# Recognition of a streptococcal DUF1934 protein by a nanobody

The surface that this nanobody covered on a DUF1934 domain-containing protein from Streptococcus was made of strands and their connecting loops, with aliphatic and aromatic side chains lying among acidic ones. All structures and binding outcomes below were computed, and none was measured.

Target sequence: MDIHLRNEIDLDGQIEVVDQQFQVEVKEKDGNLYLIYSNDEAEKVVIKCDEEELVMTRFSTPKSIMRFISGKEAIVTIPTPLGIQHFVTDTKRYQLNRSDQSVQLQYELKGLENQQLFASYDLEISWK

Starting nanobody: EVQLVESGGGLVQAGGSLRLSCVASGIKSSIKNAAWYRQPPGNERDWVATIFLGSIEYADSVKGRFTVSRDNAKNTLYLQMNSLEPEDTATYYCWDFILMIWGQGTLVTVSS

Residues are numbered sequentially along each chain, not by an antibody scheme. Each step made one mutation in the template, the best design up to that point, and was compared with it.

## Step 1: I101F

In the binder's CDR3, I101 rested against target V18. With phenylalanine there, predicted binding dropped. The variant could not be placed reliably on the target, so its contacts were unknown; the ring may have been too bulky for the site.

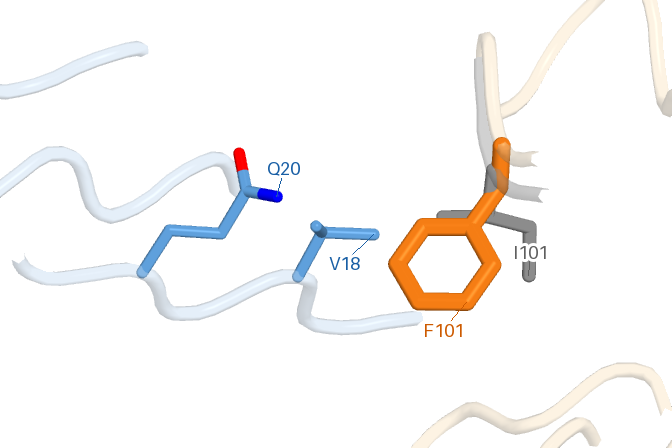
Binder mutation I101F near target V18 and Q20, with the old side chain gray, the new one orange and target residues blue. In every panel, a dashed line is a polar contact in that particular model; some don't hold up in repeat predictions, and the text doesn't count them.

## Step 2: E57Q

CDR2 residue E57 lay against target L82. Glutamine appeared to leave predicted affinity about the same, and was not kept. Q57 hydrogen-bonded to target Q85 and binder W47 met target T80, apparently for no net benefit.

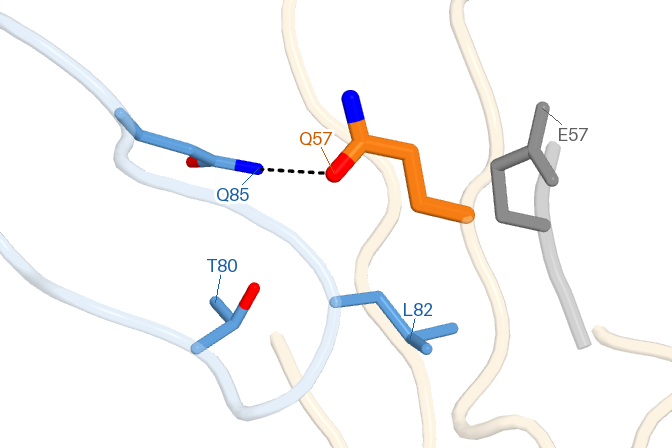
Binder E57Q with target T80, L82 and Q85.

## Step 3: N33W

N33, in CDR1, only grazed target F118. Tryptophan increased the binder's predicted affinity and entered the template. Its indole lay against target I78 and F87, probably covering a hydrophobic patch beyond the reach of the small, polar asparagine. Binder L99 also gained contact with target V18.

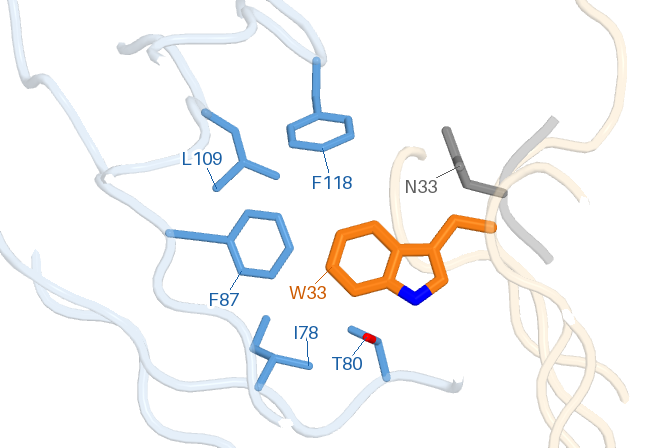
Binder N33W with target I78, T80, F87, L109 and F118.

## Step 4: I27K

CDR1 residue I27 made only marginal contact with target E16. The lysine variant was predicted to engage the target less strongly than the template. K27 lay along E16 without forming a salt bridge, while binder F52 lost target F87. A nearby opposite charge was apparently not enough.

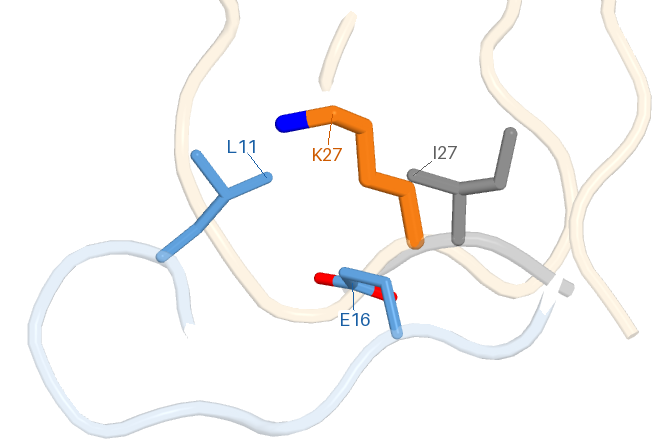
Binder I27K with target L11 and E16.

## Step 5: T50V

T50, in CDR2, touched target P81. When valine was tried, modelled binding fell. V50 kept that contact, so the local packing offered no explanation, although binder K28 lost its packing against target E16.

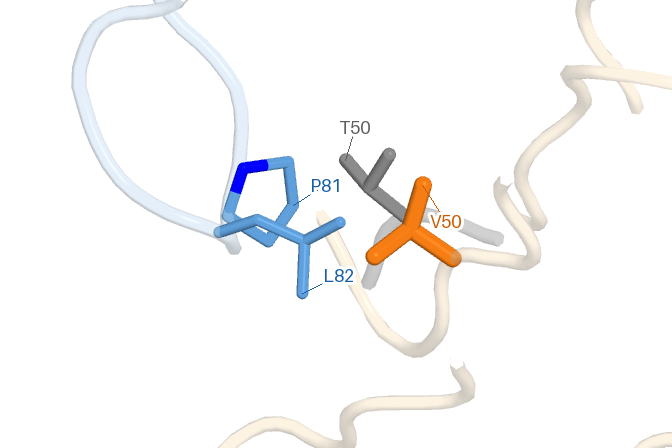
Binder T50V with target P81 and L82.

## Step 6: G26S

CDR1 residue G26 just brushed target E16. Serine brought a large predicted loss of affinity. S26 was equally peripheral, but binder K28 lost its backbone hydrogen bond to target E16, and binder S29 left target L11. Glycine may have permitted a loop conformation that serine disfavored.

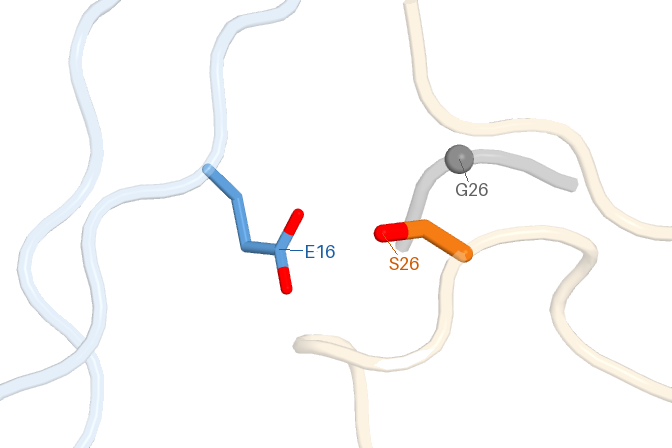
Binder G26S with target E16.

## Step 7: F52W

In CDR2, F52 nestled among target T80, P81, F87 and F118. Tryptophan sharply decreased the computed affinity. The binder shifted, W52 retained only F87, and binder W33 was drawn away from target I78 and F87. The larger ring probably could not fit alongside W33.

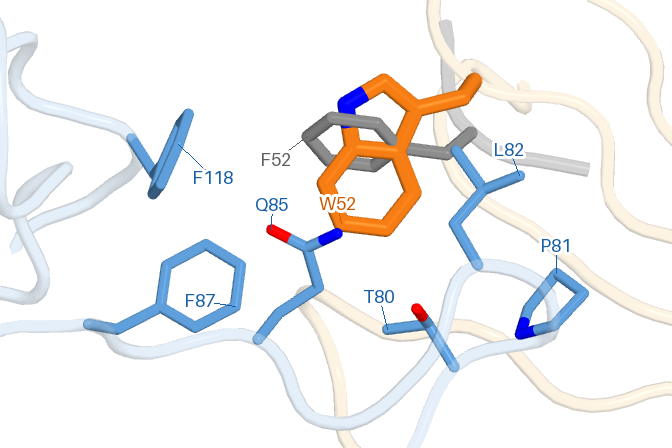
Binder F52W with target T80, P81, L82, Q85, F87 and F118.

## Step 8: I101H

Binder I101 still lay against target V18. The histidine variant was predicted to bind far less strongly than the template. No dependable arrangement of the complex emerged, but a polar ring was plausibly a poor partner for valine.

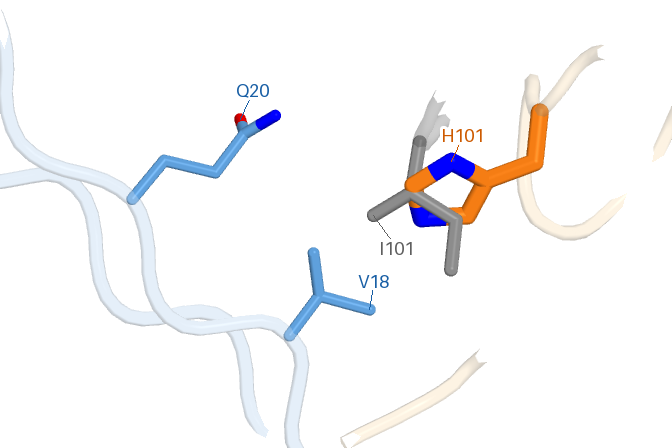
Binder I101H with target V18 and Q20.

## Step 9: I101Y

Tyrosine was next tried in place of I101, the binder's contact with target V18. Predicted binding dropped steeply. The binding mode was again uncertain. The three rings differed in polarity yet all fared worse, suggesting that the site preferred isoleucine's branched, aliphatic shape.

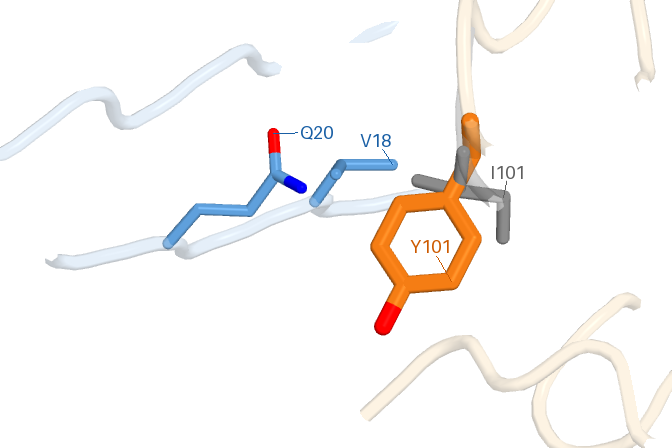
Binder I101Y with target V18 and Q20.

## Step 10: F52L

Binder F52 bridged target T80, P81, F87 and F118. Leucine registered as a predicted loss of affinity. L52 reached only F118, and binder W95 lost target R58. With both a smaller and a larger side chain doing worse, phenylalanine seemed well matched to this space.

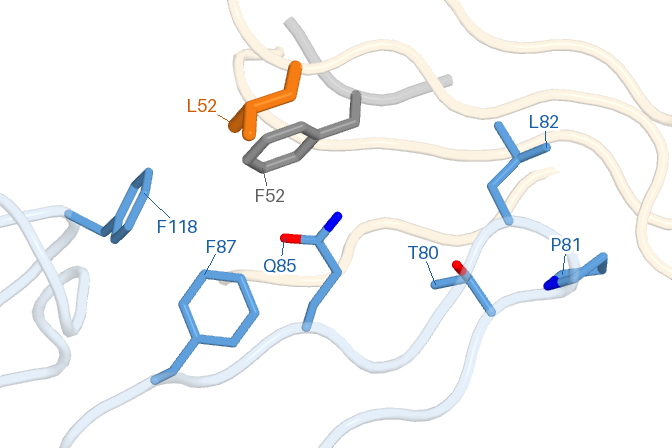
Binder F52L with target T80, P81, L82, Q85, F87 and F118.

## Step 11: E57K

In the current template, binder E57 leaned on target P81. Reversing its charge decreased the predicted affinity. K57 still touched P81, while binder R45 and Y93 parted from target E41. These contacts gave no clear cause; the position seemed to tolerate a neutral side chain better than a positive one.

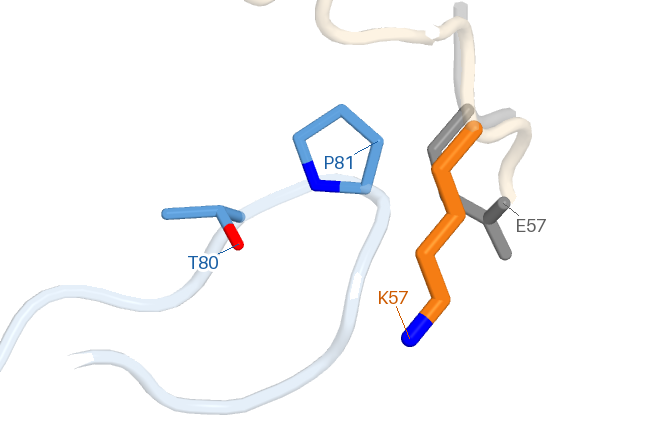
Binder E57K with target T80 and P81.

## Step 12: W33F

Binder W33 covered target I78 and F87. The phenylalanine variant was expected to engage the target less strongly than the template. F33 met target F118 instead, and binder F97 took up contact with F87. The smaller ring probably could not span the patch as the indole had.

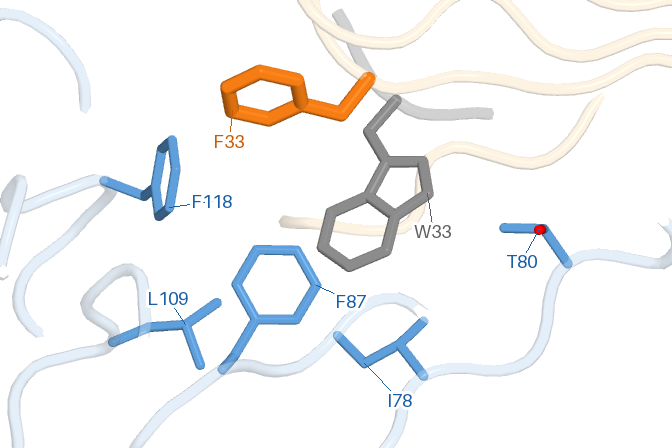
Binder W33F with target I78, T80, F87, L109 and F118.

## Step 13: L53Y

CDR2 residue L53 had no consistent contact with the target in this template. With tyrosine, modelled binding rose, and the mutation was carried forward. Y53 reached target F118, likely adding favorable aromatic packing. Binder R45 also traded its contacts with target E41 for a salt bridge to target D40, which may have contributed.

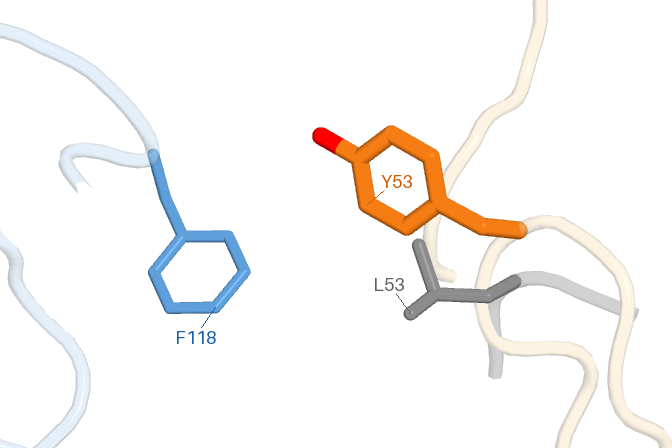
Binder L53Y with target F118.

## Step 14: I98F

In CDR3, I98 touched target L11, and its backbone hydrogen-bonded to target Y121. Phenylalanine gave a predicted gain in affinity and joined the template. F98 preserved both interactions and extended to target L109, F118 and A119, apparently filling a hydrophobic recess that isoleucine had only partly occupied.

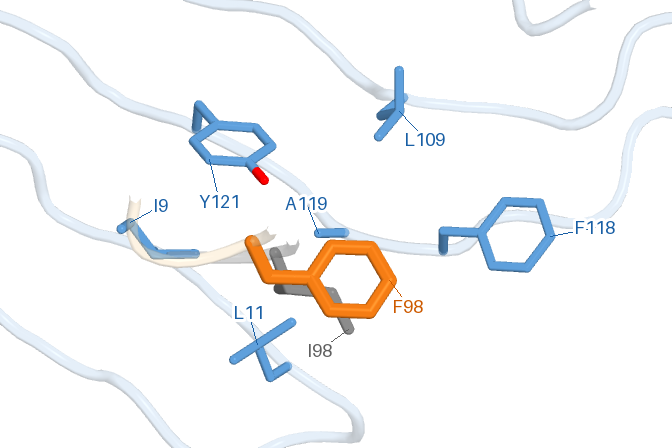
Binder I98F with target I9, L11, L109, F118, A119 and Y121.

## Step 15: W33M

Binder W33 remained against target I78 and F87. A change to methionine lowered the computed affinity. M33 held F87 and touched target L82, but missed I78. A flexible hydrophobic chain seemed an incomplete substitute for a broad, rigid ring.

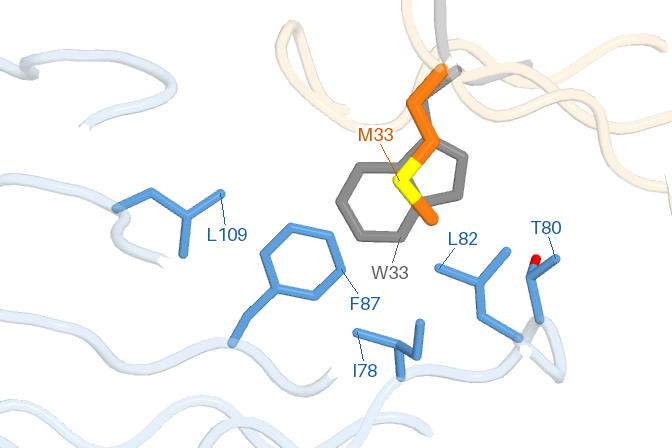
Binder W33M with target I78, T80, L82, F87 and L109.

## Step 16: W33N

This mutation returned the binder's W33, the partner of target I78 and F87, to asparagine. The variant was predicted to bind far less strongly than the template. N33 found no lasting contact, binder L99 lost target V18, and binder W102 lost target E43. Y53 and F98 evidently could not make up for the missing indole.

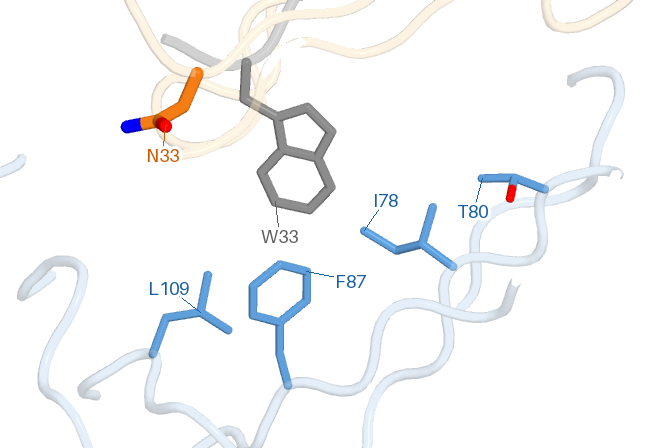
Binder W33N with target I78, T80, F87 and L109.

## The resulting design

The best design carried N33W, L53Y and I98F. It was predicted to bind far better than the starting nanobody, and its interface was modelled with confidence.

Final nanobody: EVQLVESGGGLVQAGGSLRLSCVASGIKSSIKWAAWYRQPPGNERDWVATIFYGSIEYADSVKGRFTVSRDNAKNTLYLQMNSLEPEDTATYYCWDFFLMIWGQGTLVTVSS

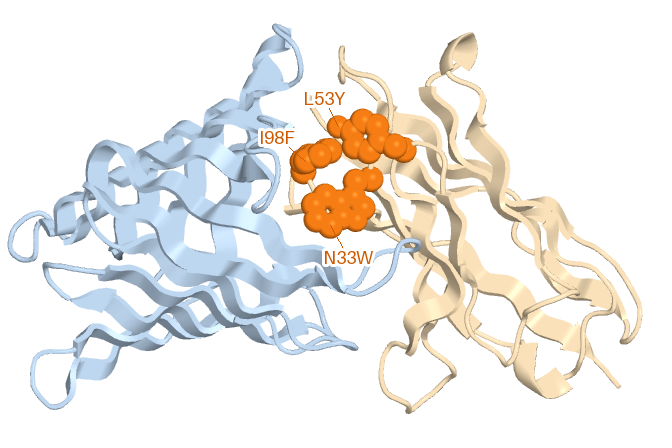
The whole final complex, with the target pale blue, the binder pale orange and side chains that differ from the start as orange spheres.

## What the target wants from a binder

The predictions favored aromatic side chains fitted individually to the target's hydrophobic surface. Binder position 33 called for tryptophan over target I78 and F87, and position 52 for phenylalanine among target T80, P81, L82, F87 and F118. Binder Y53 added cover on target F118, while binder F98 filled the space by target L11, L109, F118 and A119. At binder position 101, facing target V18, isoleucine outperformed every ring tried.

Polar contacts bordered this core. Binder K28 and S29 hydrogen-bonded to target E16, binder K32 and R45 formed salt bridges with target D12 and D40, respectively, and binder W102 hydrogen-bonded to target E43. These residues were never mutated, so their individual worth was untested.

In the binder, the predictions favored keeping G26 and T50 and avoiding lysine at 27 or 57, smaller residues at 33, tryptophan or leucine at 52, and rings at 101. Added bulk appeared to help only where the target had both nonpolar surface to cover and room to receive it.